The target is a nicotinamide-nucleotide amidohydrolase family protein from Pseudomonadota.

Target sequence, possibly a single domain: MTFDTRDLARQLGAELLQRHWRVGTAESCTGGMVAAAVTDIAGSSGWFDEGLVTYANSSKERLLQVSATLLSQYGAVSQPVVEAMVAGVLARGADLALATSGVAGPDGGTADKPVGTVWFAWGSTRGIHSEVQYFSGDRQAVRDQATIHALQGALEHLSKSTV

Starting nanobody, numbered sequentially rather than by an antibody scheme: EVQLQASGGGLVQPGGSLRLSCAASGIIFSRTFMSWYRQAPGKQREVVATINGRGRTYYQDSVEGRFTISRDMAKNTVYLQMNSLKPEDTAVYFCNAKDYTYGSRDYWGQGTQVTVSS

Every structure here is computed, and every verdict on binding comes from a prediction rather than a measurement.

Q: What happens with R31M in the binder's CDR1 and Y100F in its CDR3?

A: The variant ranks worse than the starting design, our reference. R31 only grazes the target around Q65 and A87, while Y100 rests against target E83 and I128. The edits remove a charge and a hydroxyl, but the variant has no reliable pose to show which loss matters.

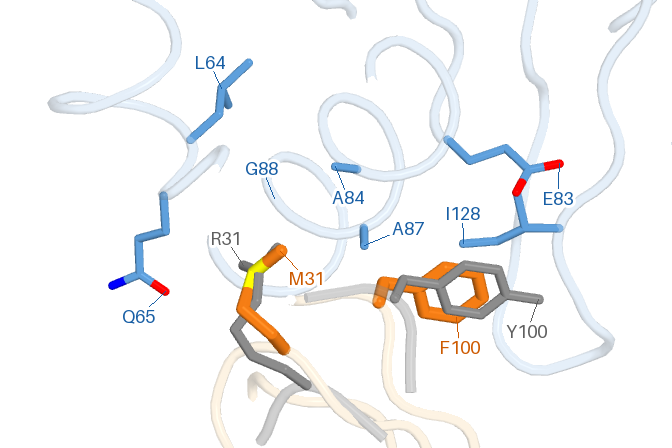
R31M and Y100F near target Q65, E83 and I128, with old side chains gray, new ones orange and target residues blue. Throughout, dashed lines are the polar contacts of just the one model drawn; the discussion ignores those that don't recur across predictions.

Q: How does G103Y in CDR3 fare?

A: It is computed to be unfavorable. The glycine lightly brushes the target's helical L70 and P80. A ring may not fit there, or the loop may need glycine's flexibility; the binder's placement becomes too uncertain to tell.

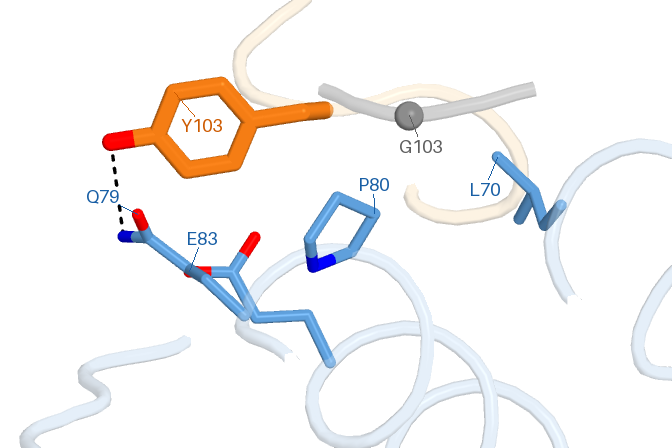
G103Y beside target L70, P80 and E83.

Q: What about G53Y in CDR2 together with Y100W?

A: Predicted binding is reduced. G53 has no lasting target contact, and Y100 lies against target E83 and I128. Both edits add bulk, but without a dependable pose neither can be singled out.

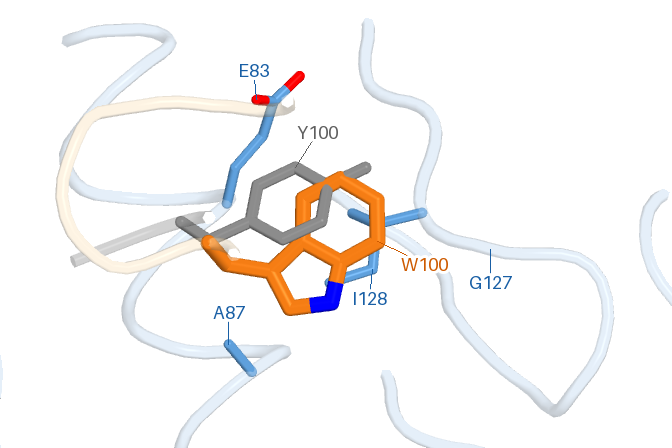
Y100W near target E83, A87 and I128.

Q: Suppose CDR3 takes G103V and S104N?

A: This pair is inferior by the score. In the reference, G103 skims target L70 and P80, and S104 skims E83; the variant cannot be placed with confidence. Valine, like tyrosine, restricts the backbone more than glycine does, though S104N could also be responsible.

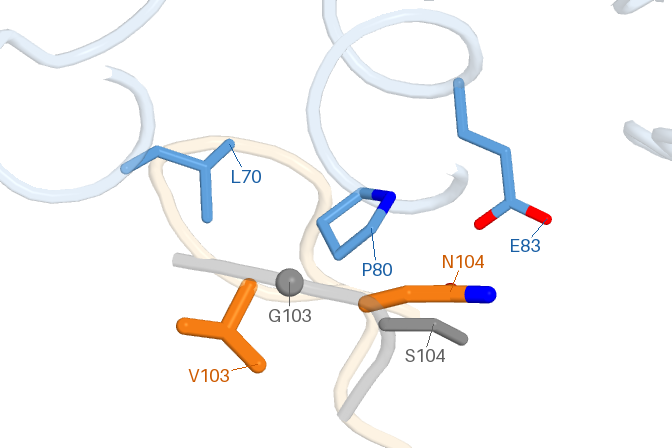
G103V and S104N, laid onto the earlier pose, near target L70, P80 and E83.

Q: And R31N with Y102W?

A: The combination is expected to hurt. It shortens the lightly engaged R31 and enlarges the CDR3 ring that sits on the target's loop residue S67. No trustworthy pose emerges, so the cause stays open.

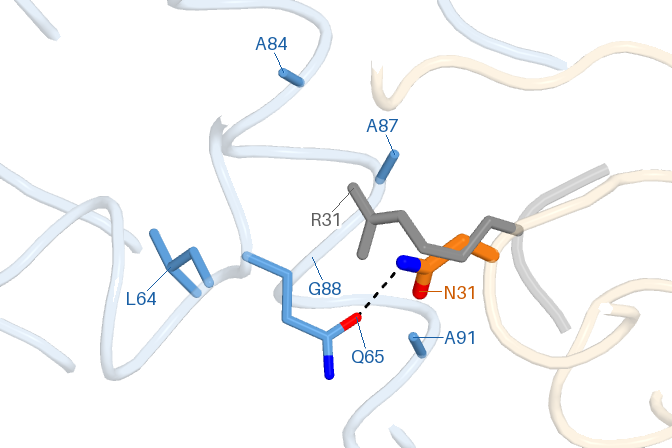
R31N near target Q65, A84 and A87.

Q: What does Y58V do in CDR2?

A: It ranks far better and becomes the reference. Valine packs against the same target loop residues as tyrosine, T125 and R126, and binder N52 gains a hydrogen bond to T125. A compact side chain plausibly lets CDR2 settle more snugly against this loop.

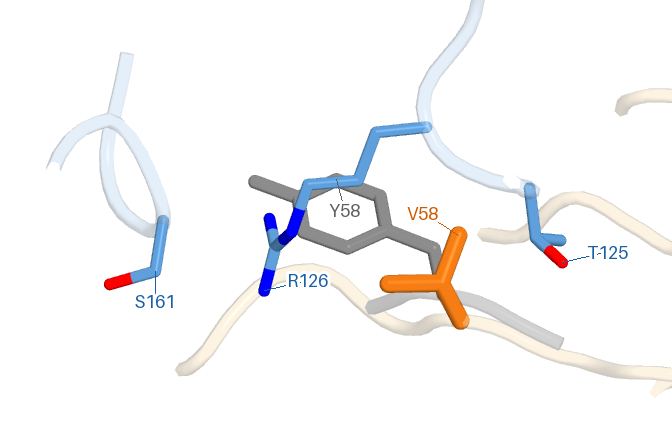
Y58V beside target T125 and R126.

Q: With V58 in place, what comes of F33D in CDR1?

A: Predicted binding is sharply reduced. F33 lies against target L90, T125 and I128, a largely nonpolar patch. Aspartate would cover less of it and bring a charge that is costly to bury, which may be why no convincing pose remains.

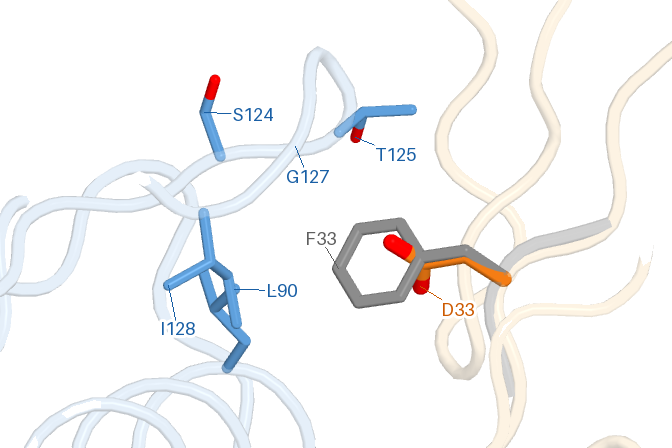
F33D, laid onto the earlier pose, near target L90, T125 and I128.

Q: How do R31H and N52R fare together?

A: They rank far worse. R31 has only a glancing contact with target Q65, whereas N52 in CDR2 both packs on T125 and hydrogen-bonds to it. A long arginine could disrupt that fit, but the pose is uncertain and the edits are not tested separately.

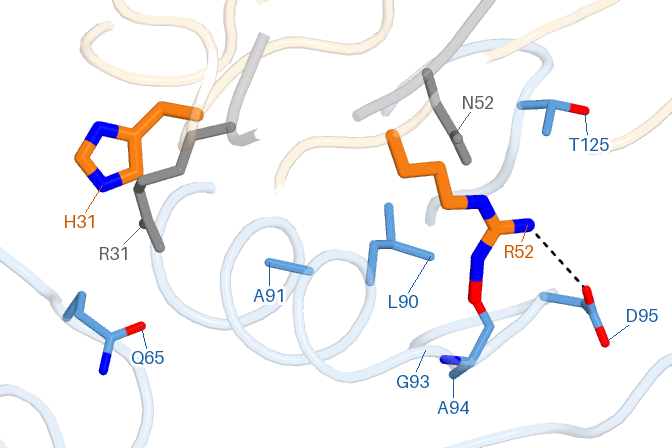
N52R and R31H with target Q65, L90, D95 and T125.

Q: What if the edit is Y100R?

A: It is computed to be strongly unfavorable. The tyrosine spans target E83 and A87 on a helix and I128 on a strand. Arginine could in principle pair with E83, yet no reliable pose forms, suggesting that a broad ring suits this surface better than a flexible, charged chain.

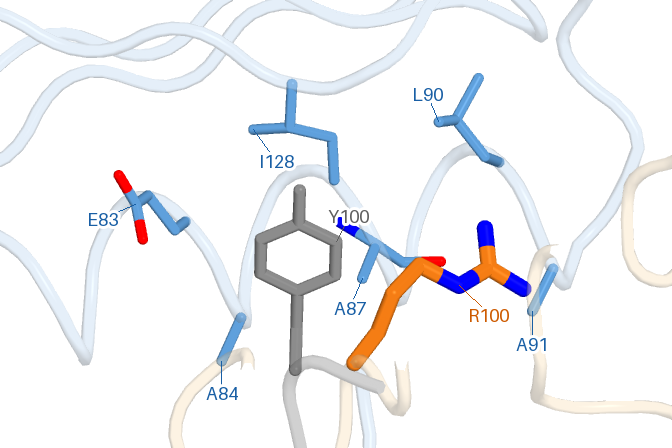
Y100R, laid onto the earlier pose, near target E83, A87 and I128.

Q: What follows from R56K in CDR2 combined with Y100W?

A: Predicted binding is improved, and both edits enter the reference. Lysine keeps arginine's salt bridge to target D95 and also packs against that residue. Tryptophan covers the same E83, A87 and I128 as tyrosine, with a larger ring. Meanwhile, binder F33 trades its contact with target I128 for S124. Either edit could account for the gain.

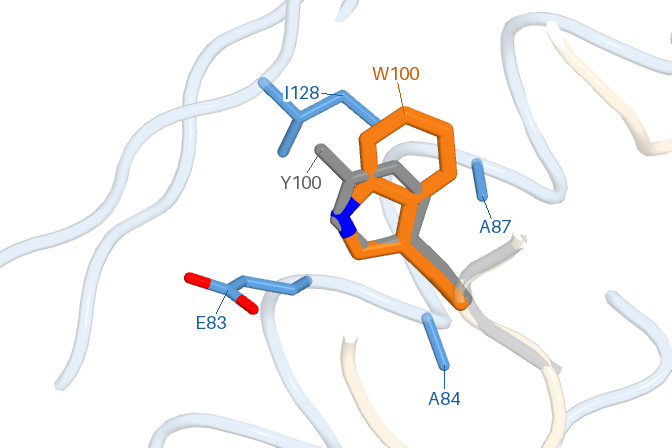
Y100W beside target E83, A87 and I128.

Q: Where do K56N and Y102G lead?

A: The variant is far inferior by the score, and its pose changes. Neutral N56 loses the salt bridge to target D95 and only brushes G93. G102 has no steady contact where the tyrosine rested on target S67. Either loss, in CDR2 or CDR3, might unseat the binder.

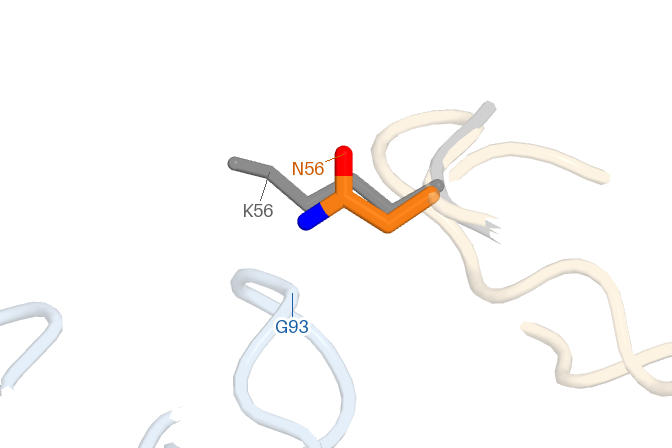
K56N near target G93, with the old binder laid onto the new pose.

Q: What about R31I alongside Y102L?

A: These edits are expected to hurt considerably. In the current reference R31 packs against target Q65, and Y102 against S67. Purely nonpolar replacements may suit these polar loop residues poorly, but the variant offers no dependable pose to check.

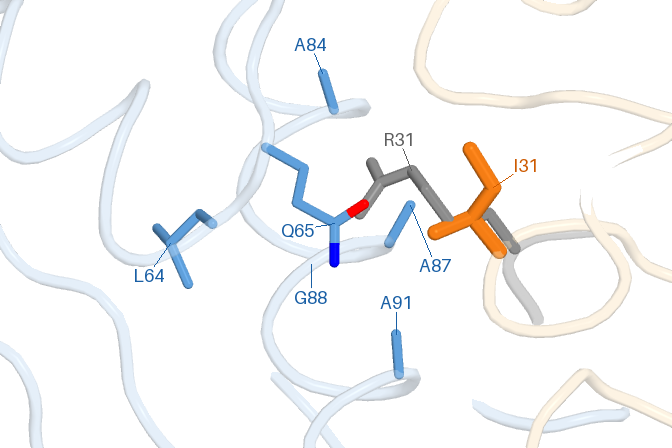
R31I near target Q65, A84 and A87.

Q: What does G53Y do on its own?

A: It ranks far worse. Glycine has no steady target contact, while tyrosine packs against the helical L90 and A91, so added contact is no guarantee of a gain. The contacts do not explain the drop, though the ring may strain CDR2. This edit may also have weighed on the earlier G53Y and Y100W pair.

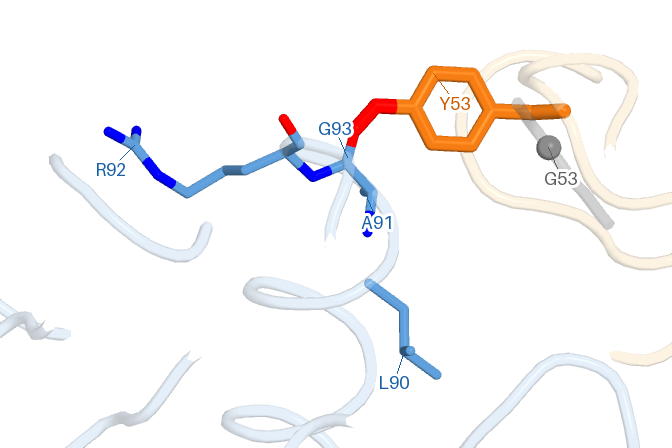
G53Y beside target L90 and A91.

Q: And R54S, next door in CDR2?

A: It is superior by the score and becomes the reference. Arginine lies along target A91, R92 and G93. Serine keeps the A91 contact and hydrogen-bonds to the backbone of L90, while binder K56 gains packing on G93. A short hydroxyl side chain seems to suit this helix end, and removing a positive charge near target R92 may also help.

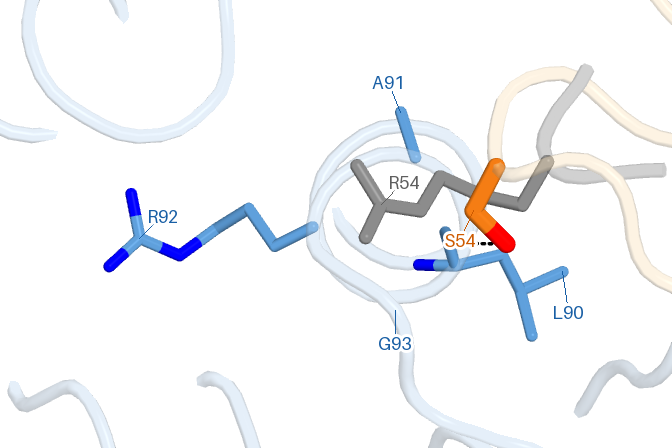
R54S beside target L90, A91, R92 and G93.

Q: What happens with S54Y?

A: Predicted binding is greatly reduced. Tyrosine packs on target G93 but gives up the L90 hydrogen bond and the A91 contact, and binder K56 loses its own contact with G93. The rigid ring probably holds its hydroxyl too far out to replace serine's, and may crowd the lysine.

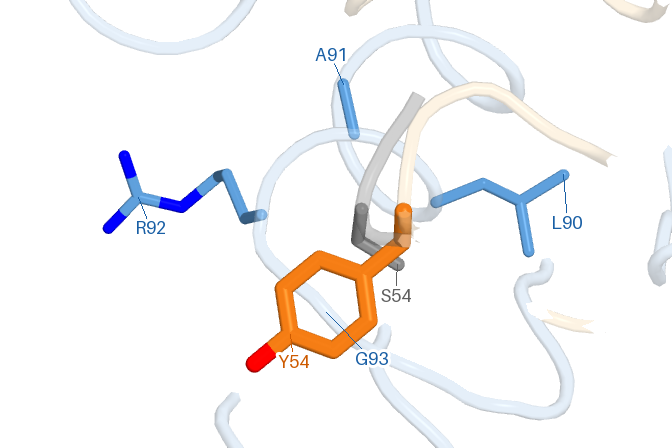
S54Y beside target L90, A91 and G93.

The best design overall carries R54S, R56K, Y58V and Y100W. It ranks far better than the start and has a confident predicted interface.

Final sequence: EVQLQASGGGLVQPGGSLRLSCAASGIIFSRTFMSWYRQAPGKQREVVATINGSGKTVYQDSVEGRFTISRDMAKNTVYLQMNSLKPEDTAVYFCNAKDWTYGSRDYWGQGTQVTVSS

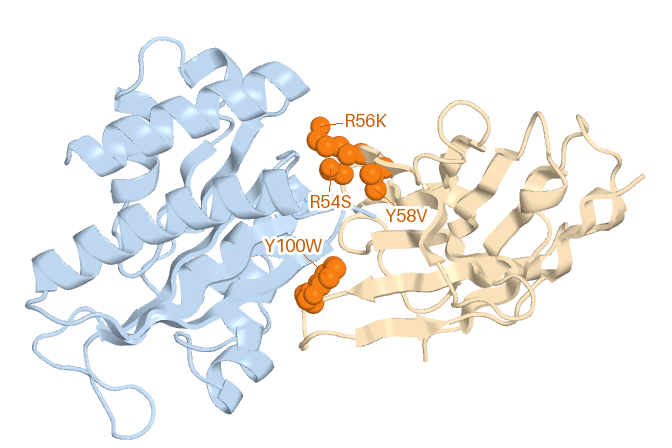
The final complex, with the target pale blue, the binder pale orange and side chains that differ from the start as orange spheres.

What does this target want from a binder? The predictions favor a CDR2 fitted closely to its loops and helix end. That means compact V58 against target T125 and R126, N52 hydrogen-bonded to T125 with binder T50 packing alongside, small polar S54 reaching the backbone of target L90, and positive K56 paired with target D95.

They also favor aromatic rings at binder F33, over target L90, S124 and T125, and at W100, over target E83, A87 and I128. Binder Y102 rests on target S67, which also hydrogen-bonds with binder T101 through a backbone contact. The support for K56, W100, N52 and Y102 comes from contacts and paired edits, so their individual contributions are less certain.

The predictions argue against aspartate at binder position 33, arginine at 100, and tyrosine at 53, 54 or 103. Every variant that replaces R31 or Y102 also ranks worse, although always with a second edit present.